User: The target is a DUF4139 domain-containing protein from a PVC group bacterium, possibly just one domain of it.

Target sequence: MLKVYRNAGDAGHLSYTGQSSFKYVPVDEDVELNLGAVANVVVEPKLMNFKSENYRFDTRGNVSGWDEIRTFSIEVRNTREIPVEVEIQRNFKTQYWDITRAGNSGTFEKVDLDTVKFTLTLEAGSIRKFEYTLRTYQGVRQENWRGN

Starting minibinder: SQLEKLLEQAEKDYQQLLKEAKAYVKKIIKPENLDRARRSAKKFYIRQREKILNEGPDYKIIIRDKNGVIGIN

This is the structural model for those sequences.
Amino acid sequence: MLKVYRNAGDAGHLSYTGQSSFKYVPVDEDVELNLGAVANVVVEPKLMNFKSENYRFDTRGNVSGWDEIRTFSIEVRNTREIPVEVEIQRNFKTQYWDITRAGNSGTFEKVDLDTVKFTLTLEAGSIRKFEYTLRTYQGVRQENWRGN
Amino acid sequence: SQLEKLLEQAEKDYQQLLKEAKAYVKKIIKPENLDRARRSAKKFYIRQREKILNEGPDYKIIIRDKNGVIGIN
């Protein structure tokens, strides 16, 4: 059983292109041993932009607070002959965040203070792409966070 | 490349940080701290640049069809 990850384009993102369908191959595994077991569902997240702003300074002039704004693109391709449901969950490692979404991001849920989930249904042979922009509040900027 | 665009934005953020740090030092902190503020801004920029270079997807992905789970990363 092989798990395959590779970078698309130059560098700067990791895509899951490997054995996602393999996990569900029956225990006998004869279906996938023909080495034609190409990933039928591909999820390609990319970091599109990373900006820092809203700097605050302490009495020494060090940055004591700031915001980090990241824009991610997620493309999902389903080359199977039947529909699939794709759950994409991310832990932000902080509760101090705001999110906006663009494109067809499916169902969005906040599943914990620091964790969100996108749920997409893709028809056979279809492709979906969406973006989301995440603002995280760092240091003393957390005092200005109004909740989500 | 996409990496080049990300690094270009980090450099723009660094120039803006330098501008704001210098303004803050001149208004709020004694001017003799300007060199310290510049070094601090540079260190901050380096940390932010490292976040770009070391970016890794932190996603849990579950794929299902009509028969149940068919993939987990």
């Amino acid at each position: 059983m092989l798990k395959v990850y590779r970078n698309a384009g130059d560098a700067g993102h990791l895509s899951y292109t490997g054995q996602s369908s393999f996990k569900y191959v029956p225990v006998d595994e004869d279906v996938e041993l023909n080495l034609g077991a190409v990933a039928n569902v591909v999820v390609e997240p990319k970091l599109m932009n990373f900006k820092s702003e809203n700097y605050r300074f302490d009495t020494r002039g060090n940055v004591s607070g700031w915001d980090e704004i990241r824009t991610f693109s997620i493309e999902v391709r389903n080359t199977r002959e039947i529909p699939v449901e794709v759950e994409i969950q991310r832990n932000f490692k902080t509760q101090y965040w705001d999110i906006t979404r663009a494109g067809n991001s499916g169902t969005f849920e906040k599943v914990d203070l620091d964790t969100v989930k996108f749920t997409l249904t893709l028809e056979a042979g279809s492709i979906r792409k969406f973006e989301y922009t995440l603002r995280t509040y760092q240091g003393v900027r957390q005092e200005n966070w109004r909740g989500n | 490349s996409q990496l080049e665009k990300l690094l270009e934005q980090a450099e723009k953020d660094y120039q803006q940080l330098l501008k704001e740090a210098k303004a803050y030092v001149k208004k709020i902190i004694k001017p003799e701290n300007l060199d310290r503020a510049r070094r601090s801004a540079k260190k901050f920029y380096i940390r932010q640049r490292e976040k770009i270079l070391n970016e890794g997807p932190d996603y849990k992905i579950i794929i299902r069809d009509k028969n149940g789970v068919i993939g987990i990363n």

Where is the site?

Reply: It covers several target strands and their loops. The binder's two helices lie against the stretch from target L47 to W66, and its first strand pairs with target E85 to Q89. All structures and binding outcomes here are computed predictions, not measurements. Each step makes swaps in the reference, the best binder so far, initially the starting one.

User: Binder Q9, in the first helix, rests against target K51. Tell me whether Q9S gains or loses affinity.

Reply: Neither; predicted affinity is about unchanged. Serine leaves target K51 but hydrogen-bonds to the backbone of target F50, perhaps an even trade. The reference stays.

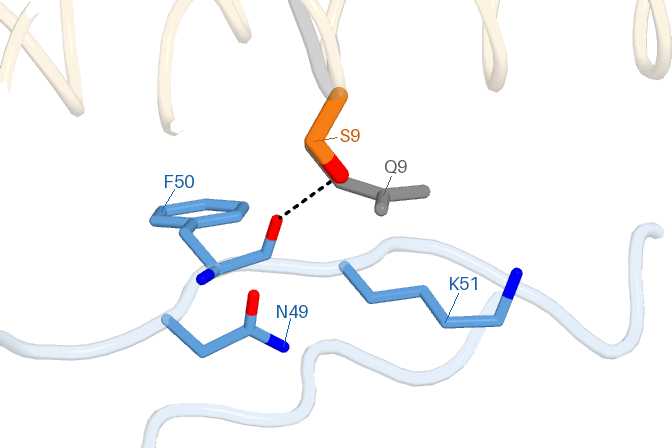
Q9S beside target N49, F50 and K51, with the old side chain gray, the new one orange and target residues blue. The close-ups each come from a single predicted structure, whose polar contacts are dashed; the text goes by what most predictions agree on, which may be fewer bonds.

User: Q48, in the second helix, hydrogen-bonds to target S52 and E68, while loop residue G68 of the binder has no steady contact. What happens to binding in Q48S+G68Q?

Reply: It likely goes down, so both are dropped. Serine only grazes target S52, and the new glutamine finds no partner. Serine is probably too short to keep the hydrogen bonds, though replacing a flexible glycine could also matter.

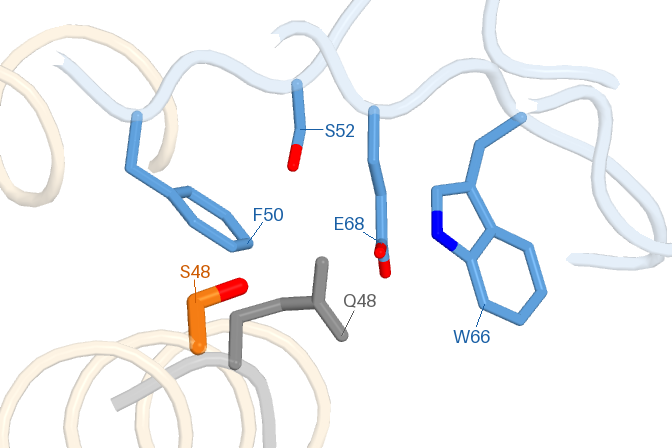
Q48S with target F50, S52, W66 and E68.

User: Binder D13 forms a salt bridge with target K51 and hydrogen bonds with target S52 and Y55. V69 has no lasting contact. Does D13P+V69L sacrifice binding strength?

Reply: Yes, predicted strength falls, and the reference stays. The pose shifts, the salt bridge and the bond to target S52 disappear, and the leucine stays unengaged. Proline has no charge and tends to distort helices, making it the likelier cause.

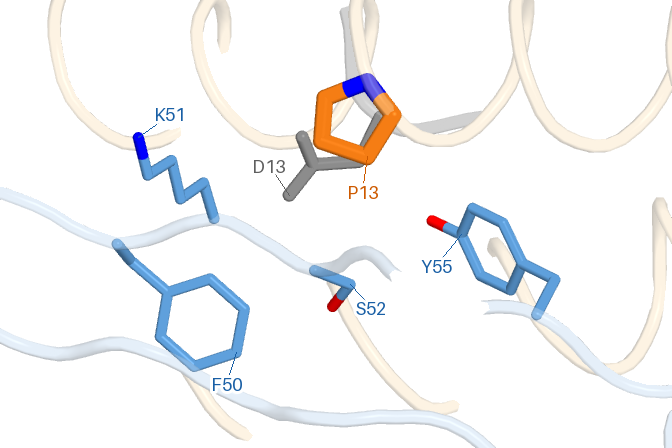
D13P with target F50, K51, S52 and Y55.

User: Binder Q9 leans on target K51, and I72, in the second strand, brushes target Y16. Does Q9E+I72Y undermine what the reference does well?

Reply: No, it is predicted to keep pace, without replacing it. In a shifted pose, glutamate only skims target N49 and F50, and tyrosine still just brushes target Y16. Position 9 seems tolerant.

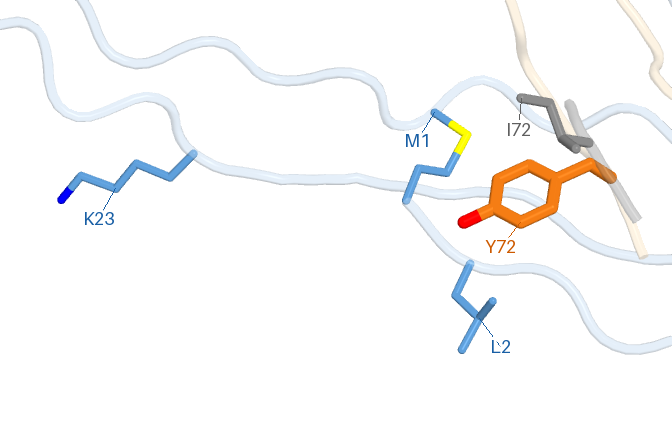
I72Y with target M1, L2 and K23.

User: Binder D58, in a loop, lightly touches target Q89, R90, N91 and K93. Should D58Y go into an affinity-maturation round?

Reply: It is optional; predicted binding seems unaffected, and the reference stands. The pose moves, but the ring only grazes target V4, Y5, Q89 and R90, suggesting it finds no pocket.

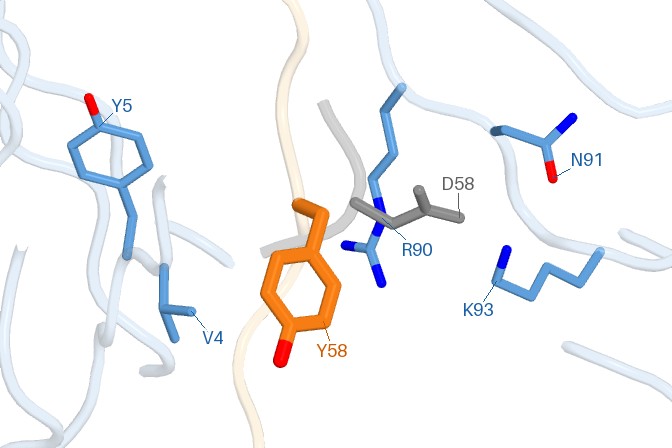
D58Y with target V4, Y5, R90, N91 and K93.

User: Binder F44 nestles against target Y55, V63 and W66, while S1 is free of the target. Tell me whether S1N+F44Y gains or loses affinity.

Reply: It loses predicted affinity and is set aside. N1 stays free, tyrosine keeps only target W66, and binder D13 loses its salt bridge. The added hydroxyl may fit poorly in this largely hydrophobic patch, though the swaps are not separated.

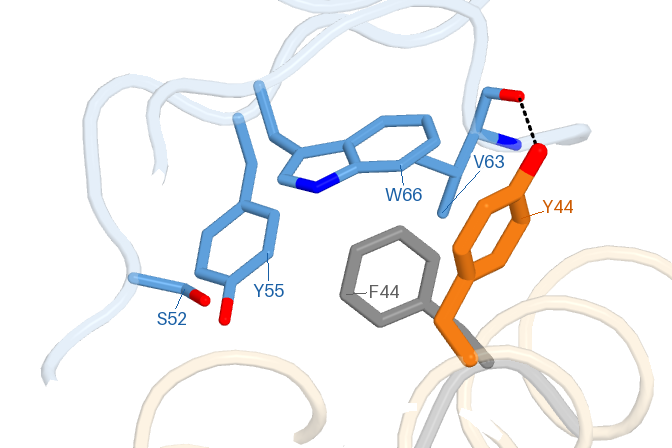
F44Y with target S52, Y55, V63 and W66.

User: Binder R64 pairs its backbone with target E85 and forms salt bridges with target E85 and E87. G71 has no stable contact. What happens with R64F+G71L?

Reply: Binding likely stays put, as does the reference. Phenylalanine keeps the backbone pairing and lies against both glutamates, while leucine reaches target V38. Either the salt bridges add little or the new packing compensates.

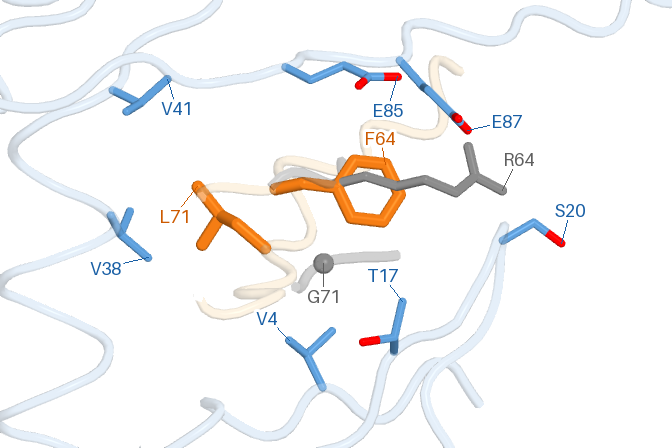
R64F+G71L with target V4, T17, S20, V38, V41, E85 and E87.

User: Binder L6 sits against target L47 and N49. D65 forms a salt bridge with target R80 and touches target I82. Does L6K+D65E sacrifice binding strength?

Reply: Yes, the predicted loss is large, and neither is kept. The pose shifts. Lysine contacts target L47 and M48, and glutamate adds a salt bridge to target R6, but binder Q2 loses its hydrogen bond to target M48. A charge replacing leucine may be costly, although either swap could be responsible.

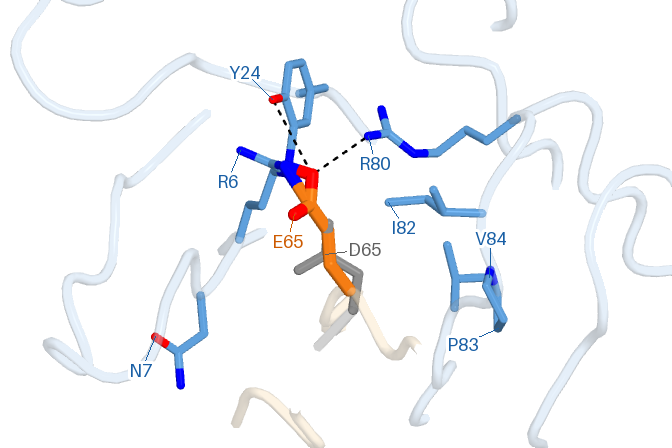
D65E with target R6, N7, Y24, R80, I82, P83 and V84.

User: Binder K51 lies on target F50 and forms a salt bridge with target E68, near the like charge of target R70. S1 is unengaged. Does S1N+K51R undermine the reference?

Reply: Yes, in the prediction it does, so it is dropped. Arginine keeps the charge interactions but leaves target F50, and binder D13 loses its salt bridge as the pose moves. The bulkier group may fit badly. N1 touches nothing steadily, but appears in both this losing pair and the earlier one, so it cannot be cleared.

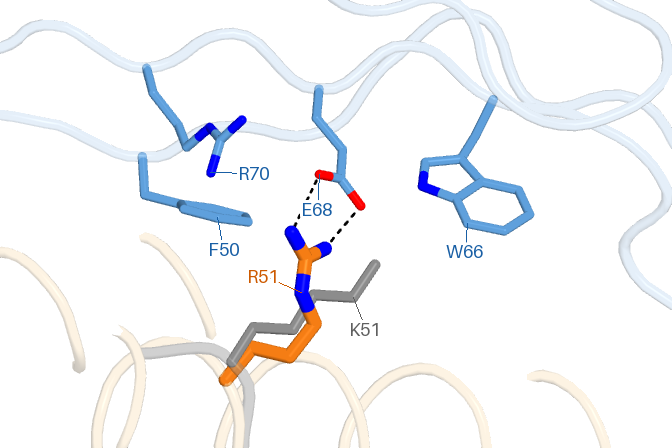
K51R with target F50, W66, E68 and R70.

User: Binder I70 rests on target R80, and G68 has no steady partner. Should G68L+I70F go forward for maturation?

Reply: No; it seems to weaken predicted binding. Neither new side chain holds a contact, and the pose shifts, bringing binder K66 against target P83 and V84. Lost packing on target R80 could explain it, as could replacing the glycine.

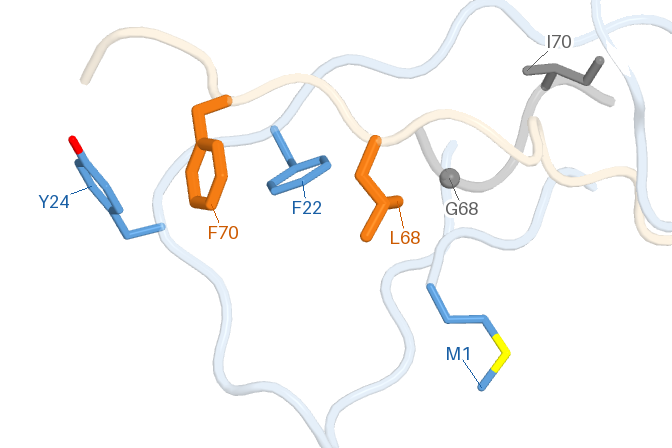
G68L+I70F with target M1, F22 and Y24, the old binder laid onto the new pose.

User: Binder I63, in the first strand, sits among target V41, V84 and V86. Tell me whether I63L gains or loses affinity.

Reply: Neither, by prediction, so the reference holds. In a shifted pose, leucine keeps target V41 and V86 and exchanges V84 for L35 and V38. This hydrophobic patch apparently accepts either shape.

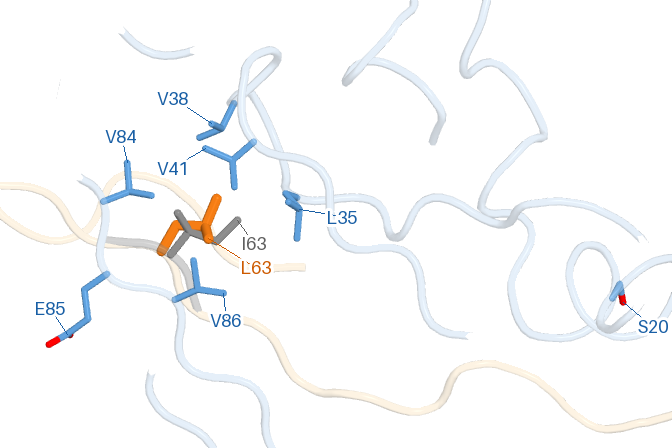
I63L with target S20, L35, V38, V41, V84, E85 and V86.

User: The binder's terminal N73 leans on target Y16. What happens to binding in N73I?

Reply: It likely stays level, and the swap is not kept. Isoleucine settles on target V38 instead, and the pose moves, adding backbone pairing between binder D58 and target N91. New contacts evidently need not bring a predicted gain.

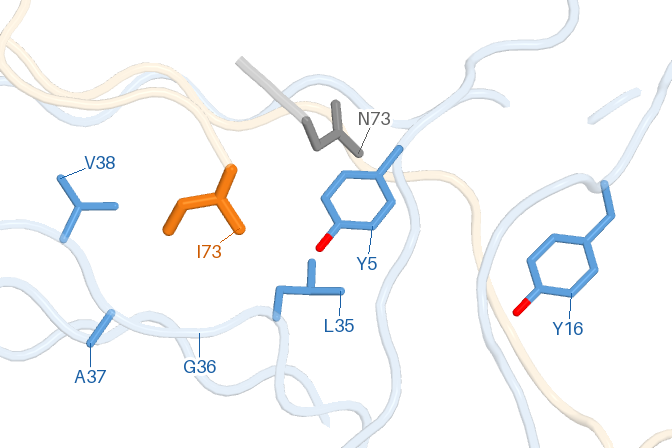
N73I with target Y5, Y16, L35, G36, A37 and V38.

User: Binder F44 fills the patch at target Y55, V63 and W66, and E55 touches target L47. Does F44Y+E55R sacrifice binding strength?

Reply: Yes, predicted strength drops; the reference stays. Tyrosine now hydrogen-bonds to target S52 and W66, and arginine moves to target Y24. In both F44Y variants, contact with target V63, binder D13's salt bridge and binder S40's hydrogen bond to target N62 vanish. That suggests the hydroxyl disturbs its surroundings, though it is never tried alone.

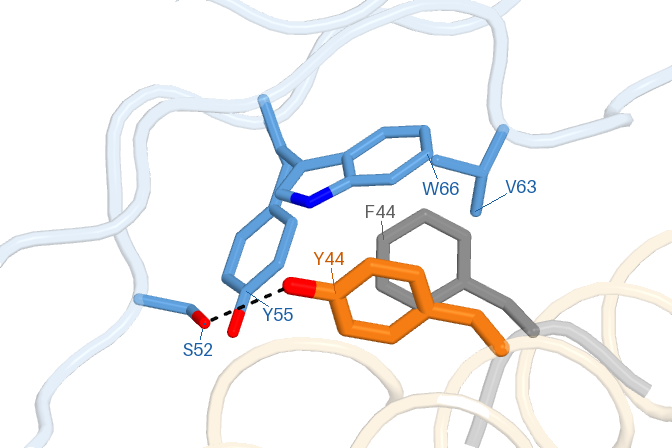
F44Y with target S52, Y55, V63 and W66.

User: Binder D13 engages target K51, S52 and Y55, while K66 just grazes target I82. Does D13S+K66M undermine the reference?

Reply: Yes, it is predicted to, and it is discarded. Methionine settles against target I82, but serine hardly reaches the aspartate's partners. Serine suggests, as proline does, that losing aspartate's salt bridge and hydrogen bonding is costly, although each comes with another swap.

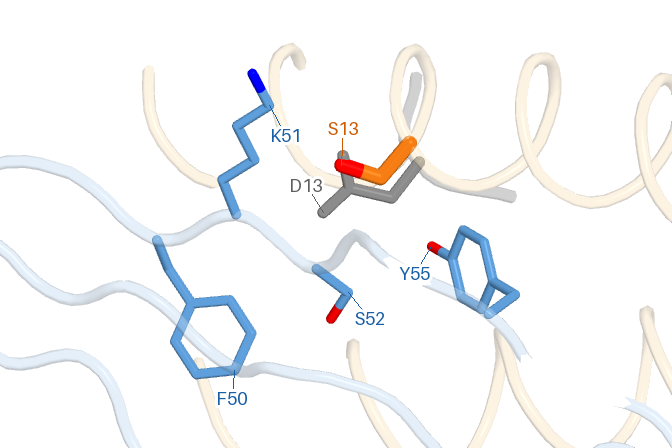
D13S with target F50, K51, S52 and Y55.

User: Binder N33, in the second helix, has no steady contact with the target. Should N33Y go into the maturation round?

Reply: Yes; it seems to boost predicted binding, and this variant becomes the reference. Tyrosine has no steady contact either. Elsewhere, binder P57 meets target F72 and binder I70 meets target A37, but the contacts do not clearly explain the gain.

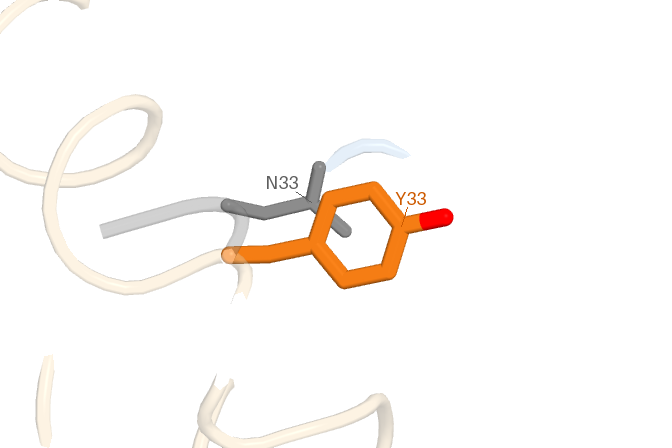
N33Y, with no target residue near enough to draw.

User: Binder D65 still has its salt bridge to target R80 and rests on target I82. Tell me whether D65E alone gains or loses affinity.

Reply: It loses predicted affinity, so aspartate stays. Both contacts survive, but the pose shifts, perhaps to accommodate the longer side chain. D65E may therefore account for part of the earlier loss with L6K.

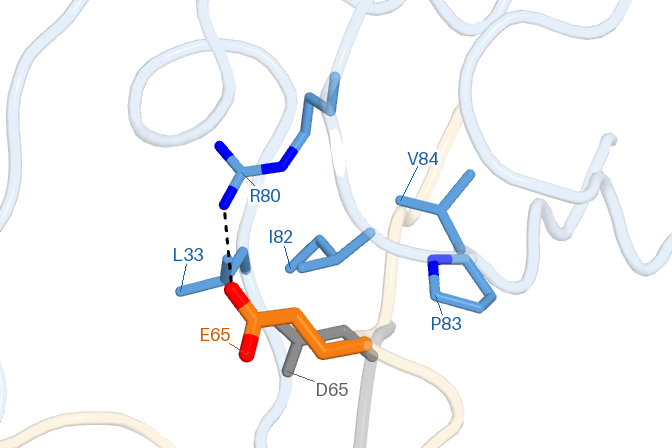
D65E with target L33, R80, I82, P83 and V84.

User: Binder R36 lies against target R60, positive beside positive, and D58 skims target Q89, R90 and N91. What happens with R36E+D58N?

Reply: Binding likely goes up, and both swaps join N33Y in the new reference. Glutamate forms a salt bridge with target R60, while asparagine skims the same residues as before. Turning repulsion into attraction is the plausible reason, though neither swap is isolated.

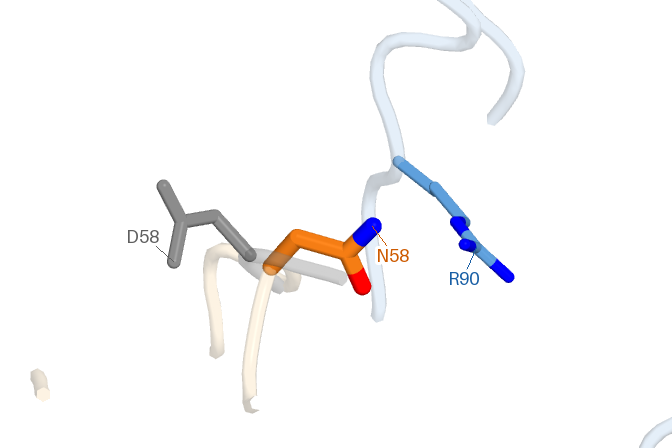
D58N with target R90.

User: Binder L17, in the first helix, is tucked against target Y55, F57 and V63. Does L17M sacrifice binding strength?

Reply: Yes, predicted strength declines, so leucine stays. Methionine touches the same residues, leaving the loss unexplained by contacts. Branched, less flexible leucine may simply fit more snugly.

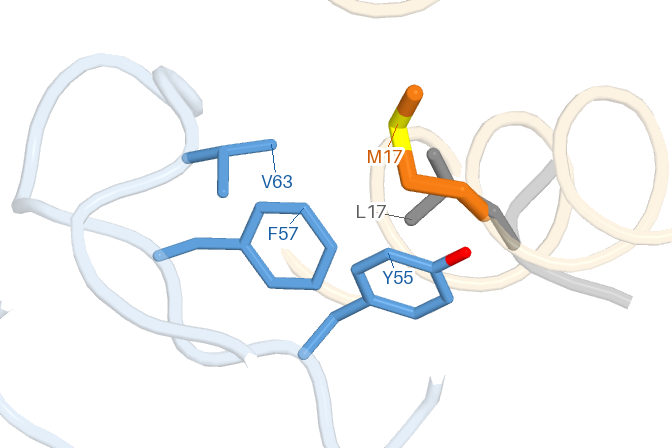
L17M with target Y55, F57 and V63.

User: Which design is best overall?

Reply: The one carrying N33Y+R36E+D58N. It is predicted to bind far better than the start, with a confidently modelled interface.

Final sequence: SQLEKLLEQAEKDYQQLLKEAKAYVKKIIKPEYLDEARRSAKKFYIRQREKILNEGPNYKIIIRDKNGVIGIN

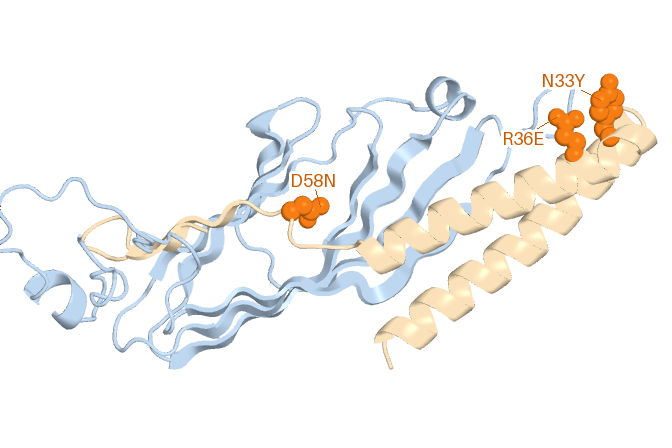
The final complex, with the target pale blue, the binder pale orange and side chains differing from the start as orange spheres.

User: What does this target want from a binder?

Reply: The predictions favor hydrophobic residues around target Y55, F57, V63 and W66, specifically binder L17 and F44. They also favor aspartate at binder 13 facing target K51, the short aspartate at 65 facing target R80, and glutamate at 36 facing target R60. Binder Q48 and K51 seem worth keeping opposite target E68, as do L6 and I70 for their packing. Except for L17 and D65, these preferences rest on paired swaps.

Binder residues 60 to 64 supply the modelled strand pairing, with isoleucine or leucine at 63 covering target valines. Binder Y59 packs and hydrogen-bonds near target R90 and Y132, but is never varied. Tyrosine at 33 is favored for unclear reasons, while positions 9, 58, 72 and 73 look tolerant.

The predictions argue against proline or serine at binder 13, a hydroxyl at 44, a positive charge facing target R60, and assuming that conservative swaps such as L17M or D65E are harmless.